# Reading a nanobody interface, one mutant at a time

The target is a chemoreceptor zinc-binding domain-containing protein from Gammaproteobacteria, or possibly one domain of it.

Target sequence: MSESAFFLRRMNDHIQYLGKLKATLEDKGDFQGSDHHSCKLGQWLDSDGPAQSSAISGEARRIFDSILEPHEQFHQASQHALDCKKIGDKSGMEEAMTEMFKLSARLVDILMKLDTMSH

Starting nanobody, numbered sequentially rather than by an antibody scheme: EVQLVESGGGLVQPGGSLTLSCAASGSTFNIKYSAWYRQAPGKKRELVAGINKRGRTYYMDSVKGRFTISRDNAKNSVYLQMNSLRAEDTAVYYCAALSGTPIITIYWGQGTLVTVSS

The predicted pose of the binder on its target:
Amino acid sequence: MSESAFFLRRMNDHIQYLGKLKATLEDKGDFQGSDHHSCKLGQWLDSDGPAQSSAISGEARRIFDSILEPHEQFHQASQHALDCKKIGDKSGMEEAMTEMFKLSARLVDILMKLDTMSH
Amino acid sequence: EVQLVESGGGLVQPGGSLTLSCAASGSTFNIKYSAWYRQAPGKKRELVAGINKRGRTYYMDSVKGRFTISRDNAKNSVYLQMNSLRAEDTAVYYCAALSGTPIITIYWGQGTLVTVSS
Repeated sequence: MSESAFFLRRMNDHIQYLGKLKATLEDKGDFQGSDHHSCKLGQWLDSDGPAQSSAISGEARRIFDSILEPHEQFHQASQHALDCKKIGDKSGMEEAMTEMFKLSARLVDILMKLDTMSH
Repeated sequence: EVQLVESGGGLVQPGGSLTLSCAASGSTFNIKYSAWYRQAPGKKRELVAGINKRGRTYYMDSVKGRFTISRDNAKNSVYLQMNSLRAEDTAVYYCAALSGTPIITIYWGQGTLVTVSS
């Protein structure tokens, strides 16, 4: 049933966000990013995410809650990368990009774990 | 360092079937998730179907019951079986893979055209 795939939907939203952001940082796009409440993952975290995770289990809710900090940190790192690009700070941009890709890997792992638990 | 090559696109009549293939090469052992996206003329690229490393699948509502995503780990390949094709399924179909640890990146294929027309 498609309802059991809502964590994968959020993961796909993040993947598309990351792809557009990476393209901008590589001079192959013009995506400016958004704050962590305005992206599709962030909107879901602020709305249906808590209840959907609690409905699975208390453990799933605790794992869901662990998304919040690294998600905000991802948006901070991605904004820092964009800001560094605008002022020509190559070293700062590369450092911020490494951090945002690391945080993305963590977010994806958490969402895939939650998806497994929703079976 | 992952290369993705799509194949199987072509011209097909409404109600027909096609199987798309996506062969992965390079550093494939860290692929966590694979997906098919499509882009119709004048439209944004959209997710069609996805499959995670445990084999769990996801489909957009308009293709459920008609399309099936699958994976053959021995061949490093992902497939999209498309049945009951409609004109609105006409698009360039792209394979994507999410790969890497401890950092992650997304890889795209070059696309394969599917045209559904009588």

Every structure here is predicted, and every outcome reflects a computed interface score that no experiment has confirmed.

## CDR1, CDR2 and their neighbours

What happens if the binder changes Lys32 to Ile, Arg56 to Tyr, Leu98 to Ala and Ile103 to Phe? Lys32 forms a salt bridge with target Asp109 and rests on Met112. Arg56 pairs with target Asp115, hydrogen bonds to Ser4 and His119, and touches Leu8. Leu98 lies against target Ile15 and Val108, and Ile103 against target Phe101 and Lys102.

Result: The mutant is far inferior by the score to the starting design, which remains the baseline, the best design so far. It has no reliable modelled pose, and no single mutation can be blamed.

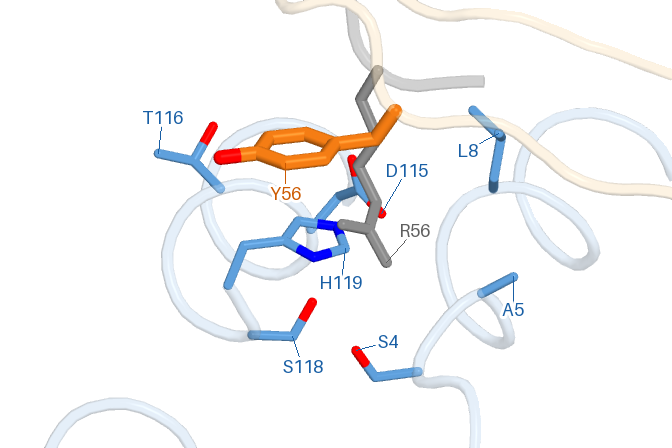
Arg56 to Tyr near target Ser4, Asp115 and His119, with the old side chain gray, the new one orange and target residues blue. Throughout, dashed lines are the polar contacts of just the one model drawn; only those that persist from model to model count as bonds in the text.

What does Arg56 to Tyr do alone? This CDR2 arginine supplies the polar links to target Ser4, Asp115 and His119.

Result: Again the score is far inferior, and the binder cannot be placed with confidence. This mutation is damaging by itself, perhaps because a broad, rigid ring fits poorly where a flexible chain lay.

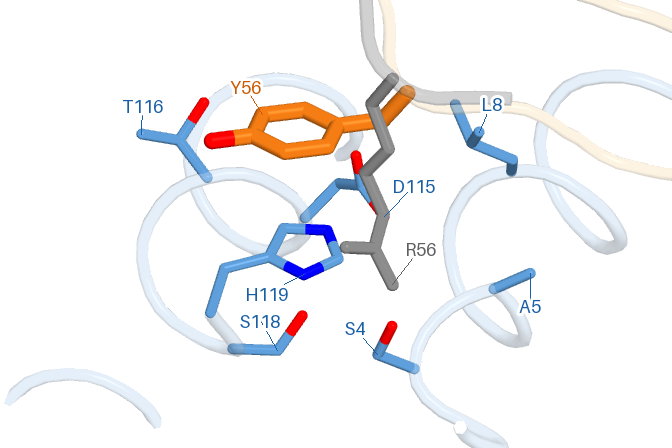
Arg56 to Tyr beside target Ser4, Leu8, Asp115 and His119.

How about Lys32 to Ile, Arg56 to Asn, Thr57 to Phe and Ile103 to Asp together? Lys32 and Arg56 pair with target Asp109 and Asp115, Thr57 grazes target Ala5, and Ile103 meets target Phe101 and Lys102.

Result: By the score, this combination is far inferior. Its pose is too uncertain to read contacts from, and the four effects cannot be separated.

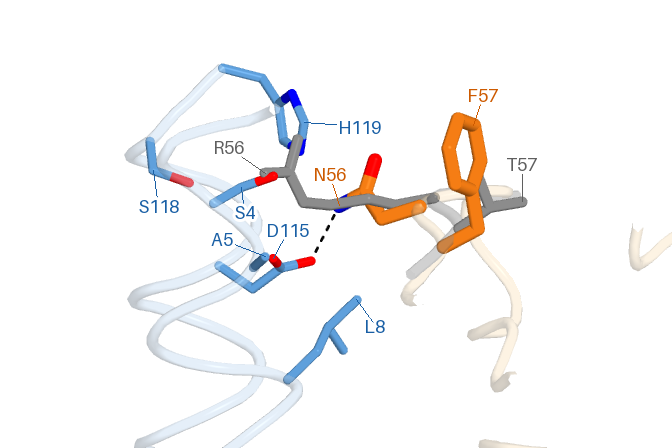
Arg56 to Asn and Thr57 to Phe near target Ser4, Ala5 and Asp115.

Does Lys32 to Arg make a difference? The CDR1 lysine pairs with target Asp109 and leans on Met112.

Result: The score is about level, so lysine stays. Arginine makes both contacts, as suits another long, positive side chain, while binder Arg54 slips off target Thr116.

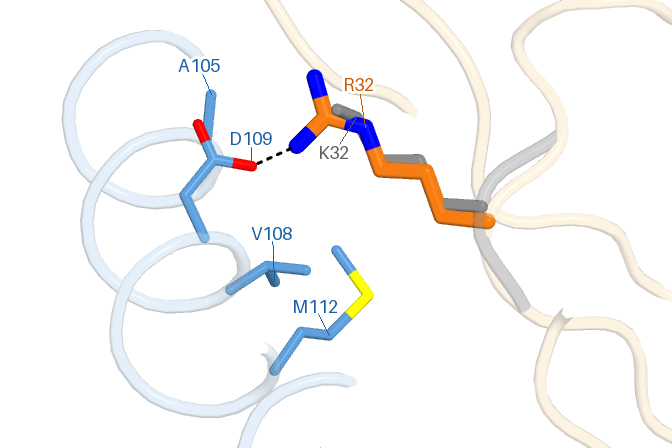
Lys32 to Arg beside target Asp109 and Met112.

What follows from Arg54 to Trp, Tyr58 to Thr, Leu98 to Asp and Pro102 to Ser? Arg54 touches target Thr116, Tyr58 lies along target Arg9, and Leu98 covers target Ile15 and Val108. Pro102 only brushes target Phe101, Lys102 and Ala105.

Result: This mutant scores as far inferior and has no dependable pose. Putting aspartate against a nonpolar patch is a plausible cost, but that mutation is never tested alone.

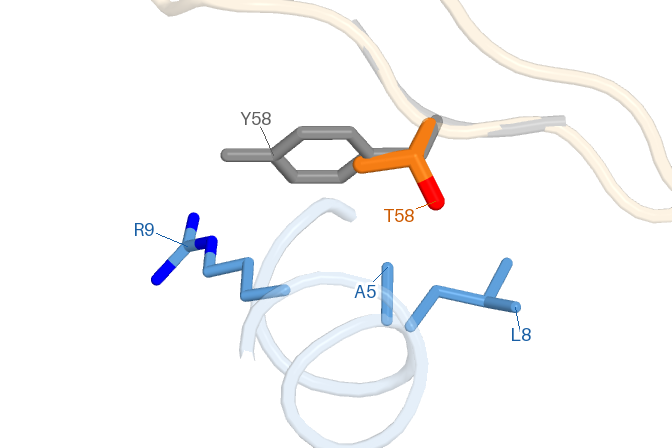
Tyr58 to Thr, laid onto the baseline pose, near target Ala5, Leu8 and Arg9.

What if the only mutation is Tyr33 to Ser? The binder's tyrosine sits against target Met11, Asn12 and Ile15 and hydrogen bonds to Asn12.

Result: Serine is inferior by the score, and the pose becomes uncertain. It keeps a hydroxyl but probably lacks the reach and surface to cover this part of the target helix.

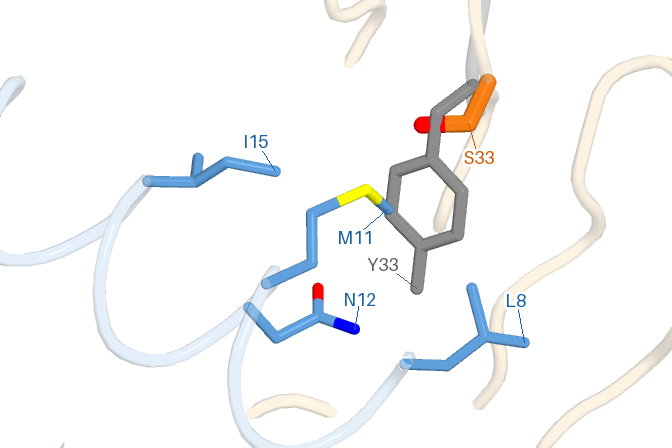
Tyr33 to Ser, laid onto the baseline pose, near target Met11, Asn12 and Ile15.

## CDR3 and the rim of the interface

How does Pro102 to Leu fare? This CDR3 proline makes only glancing contact with target Phe101, Lys102 and Ala105.

Result: The mutant is superior by the score and becomes the baseline. Leucine merely brushes target Lys102 and Ala105, and binder Arg56 loses its contact with target Leu8, so the contacts do not explain the gain. Releasing proline's backbone constraint may let the loop settle differently.

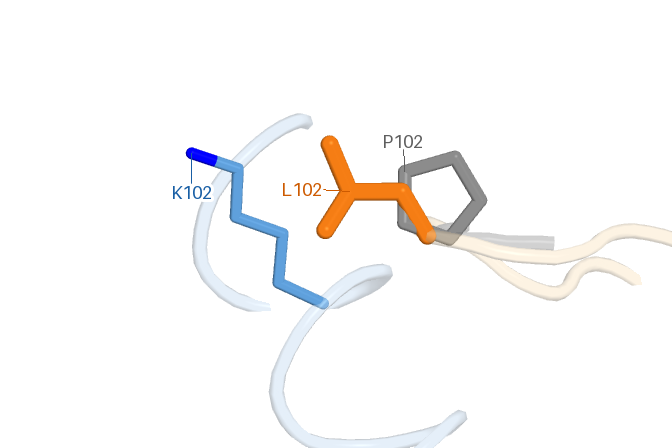
Pro102 to Leu beside target Lys102.

Does the position of a branch matter, as in Ile104 to Leu? In this baseline, Ile104 rests on target Ala105 and Val108, and its backbone hydrogen bonds to that of target Phe101.

Result: The score hardly moves, and isoleucine is retained. Leucine keeps the backbone bond and target Ala105 but trades Val108 for Ser104, while binder Ile106 leaves target Ile15. Either isomer seems to fit.

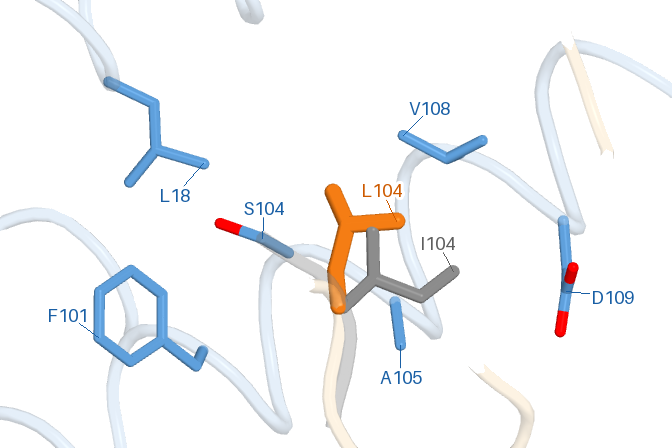
Ile104 to Leu among target Phe101, Ser104, Ala105 and Val108.

And Thr101 to Leu? The binder's threonine only just reaches target Ala105.

Result: Mutant and baseline are comparable by the score, so threonine stays. Leucine makes the same faint contact, suggesting that its added nonpolar surface finds little to cover.

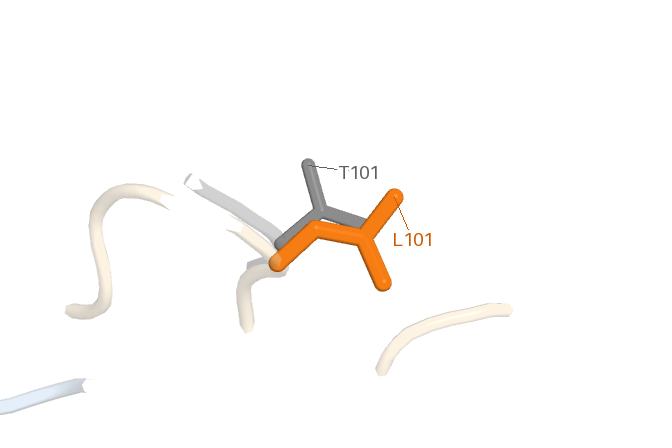
Thr101 to Leu, with no target residue near enough to draw.

What comes of Arg54 to Ser, over in CDR2? The arginine currently hydrogen bonds to target Thr116.

Result: There is no appreciable change in the score, and the baseline stands. Serine has no consistent contact with the target, so that hydrogen bond probably contributes little.

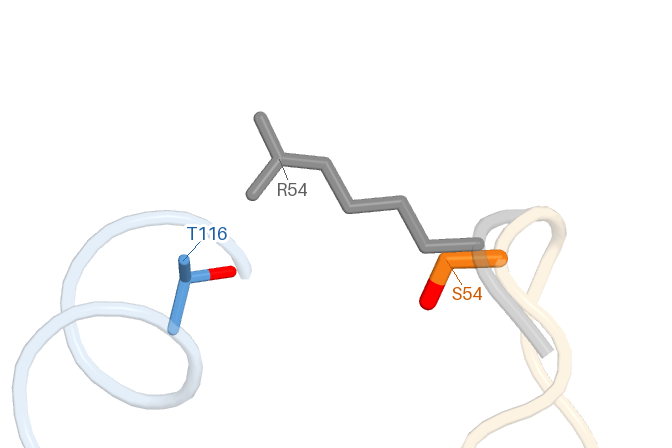
Arg54 to Ser near target Thr116.

What about Gly100 to Leu? This CDR3 glycine makes no lasting contact with the target.

Result: Far superior by the score, this mutant is the new baseline, carrying both Leu100 and Leu102. The added side chain settles on target Ala105 and Val108. Binder Ile104 also gains contact with target Phe101, while binder Ile106 loses target Leu18. Leucine likely buries a nonpolar stretch of helix that glycine leaves open.

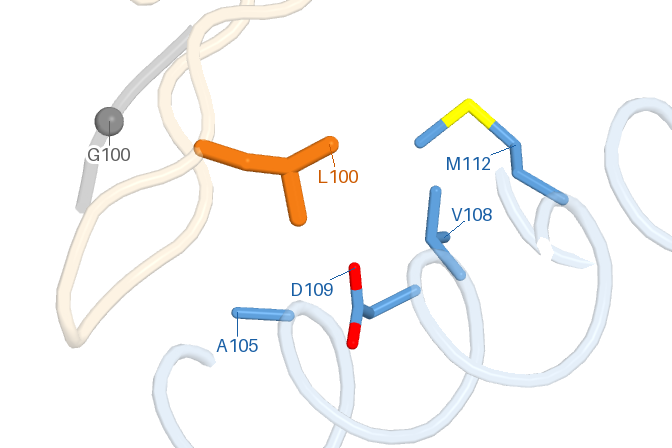
Gly100 to Leu beside target Ala105, Val108, Asp109 and Met112.

## Along the target's C-terminal helix

How does the interface take Arg56 to Lys? Arginine hydrogen bonds to target Ser4 and His119 and forms a salt bridge with Asp115.

Result: Lysine proves inferior by the score. It keeps the salt bridge, a bond to the target Ser4 backbone and contact with His119, and adds bonds to target Asp115 and Ser118. The hydrogen bonds to the Ser4 side chain and His119 disappear. Its compact charge may be harder to accommodate than arginine's spread-out one, though the contacts do not settle this.

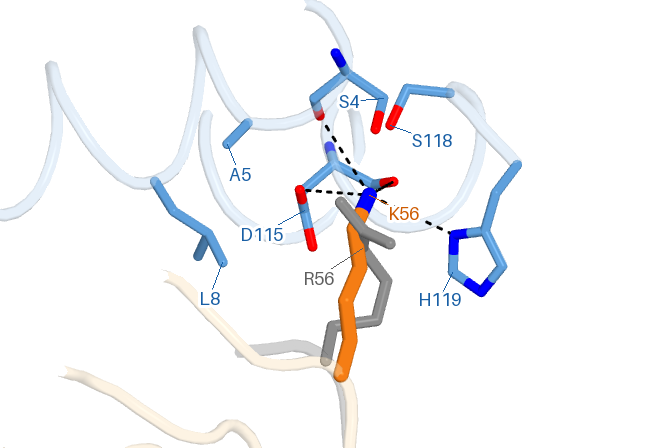
Arg56 to Lys among target Ser4, Asp115, Ser118 and His119.

What does Lys32 to Arg do on this baseline? Here the lysine touches target Met112 but makes no salt bridge.

Result: The score is essentially unchanged, and lysine remains. Arginine keeps target Met112 and restores the bridge to Asp109. Such a pair may earn little more than it costs to pull the charges from water.

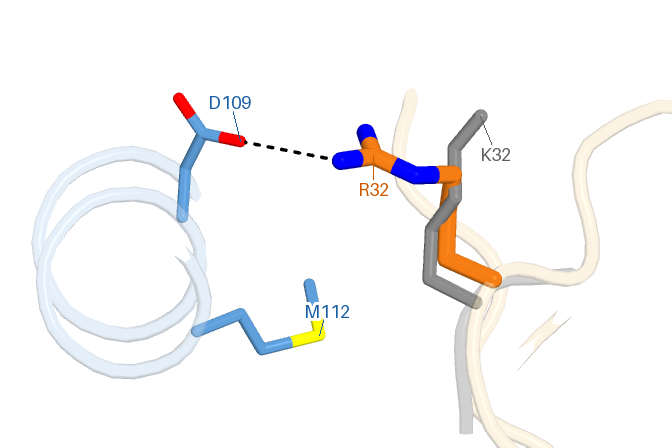
Lys32 to Arg with target Asp109 and Met112.

Where do Arg54 to Phe, Leu100 to Glu, Ile103 to Val and Ile106 to Val lead? Arg54 now skims target Thr116, and Leu100 covers target Ala105 and Val108. Ile103 lies on target Phe101 and Lys102, and Ile106 on target Ile15.

Result: They lead to a far inferior score. Glu100 has no steady partner, and Val103 keeps only target Phe101. Phe54 meets target Met112, and Val106 reaches target Leu18 and makes a backbone hydrogen bond with target Lys22. Elsewhere a few contacts appear, including binder Lys32's bridge to target Asp109, but CDR3 loses others with target Phe101, Lys102 and Ser104. A charge in place of Leu100 is a likely contributor, though its share is not isolated.

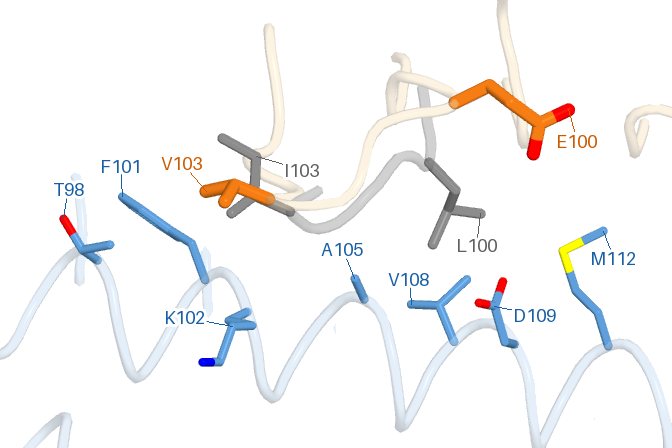
Ile103 to Val and Leu100 to Glu near target Phe101, Lys102, Ala105 and Val108.

What is the effect of Lys32 to Tyr? The lysine's one contact in the baseline is target Met112.

Result: Tyrosine is far inferior by the score. It still touches Met112, and the only contact lost is between binder Leu102 and target Lys102, which hardly explains so large a drop. With target Asp109 nearby, a flexible positive chain may suit this spot better than a neutral ring.

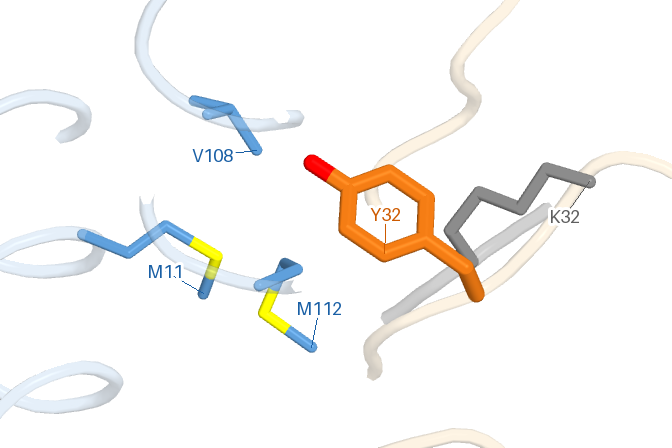
Lys32 to Tyr near target Met11, Val108 and Met112.

What should we expect from Arg56 to Ile? Arginine still holds its hydrogen bonds to target Ser4 and His119 and its salt bridge to Asp115.

Result: The two are about even by the score, and arginine is kept. Isoleucine simply rests against target His119, so the polar network appears dispensable. Since lysine keeps the charge and loses ground, as tyrosine does with its ring on the starting design, fit may matter more here than charge.

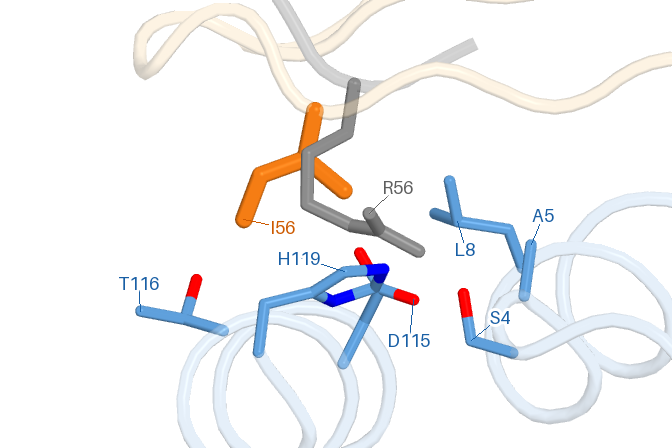
Arg56 to Ile beside target Ser4, Asp115 and His119.

How do Lys32 to Arg, Asn52 to Thr, Ile103 to Tyr and Ile104 to Leu behave together? Lys32 touches target Met112, Asn52 grazes target Asp115, and Ile103 meets target Phe101 and Lys102. Ile104 lies across target Phe101, Ser104, Ala105 and Val108, with a backbone bond to Phe101.

Result: The combination is superior by the score, and all four mutations enter the baseline. Arg32 keeps target Met112 and adds the bridge to Asp109, Thr52 nestles against target Leu8 and Met112, and Tyr103 spans target Thr98 and Lys102. Leu104 keeps the backbone bond and touches target Ser104 and Ala105. Arg32 and Leu104 are each neutral when tried alone, which hints at Thr52, Tyr103 or a joint effect, but none can be credited individually.

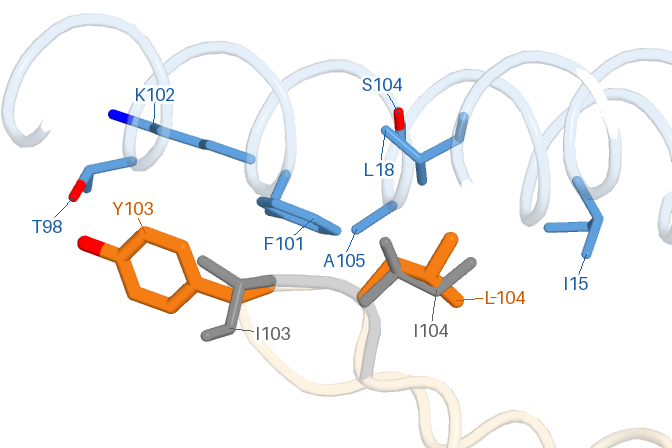
Ile104 to Leu and Ile103 to Tyr near target Thr98, Phe101, Lys102, Ser104 and Ala105.

## The whole interface

This baseline is the best design overall, far superior to the start by the score and with a confidently predicted interface. It carries Lys32 to Arg, Asn52 to Thr, Gly100 to Leu, Pro102 to Leu, Ile103 to Tyr and Ile104 to Leu.

Final nanobody: EVQLVESGGGLVQPGGSLTLSCAASGSTFNIRYSAWYRQAPGKKRELVAGITKRGRTYYMDSVKGRFTISRDNAKNSVYLQMNSLRAEDTAVYYCAALSLTLYLTIYWGQGTLVTVSS

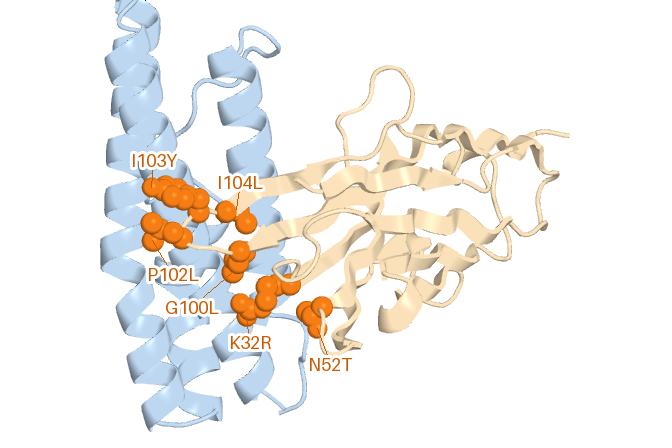
The final complex, with the target pale blue, the binder pale orange and the side chains that differ from the start as orange spheres.

So what does this target want from a binder? The predictions favor a largely nonpolar CDR3 laid along the target helix from Thr98 to Asp109. The clearest gain comes from leucine at binder position 100, which finally sits against target Val108 and Asp109. Leucine is also preferred to proline at 102, and either leucine or isoleucine serves at 104, whose backbone bonds to target Phe101. Binder Thr52 and Tyr103 are supported only as part of a group.

On the target's N-terminal helix, the predictions favor keeping binder Tyr33 against Met11 and Asn12. Binder Tyr37, Leu47, Tyr58, Leu98 and Ile106 also cover that helix, though none is tested alone. Binder position 32 does best with lysine or arginine, and 56 with arginine or isoleucine, while the single mutations at 54 and 101 matter little.

The predictions argue against tyrosine at 32 or 56, lysine at 56 and serine at 33. More tentatively, since the evidence comes from combined mutations, they also disfavor acidic side chains at 98 and 100, where the binder faces nonpolar target surface.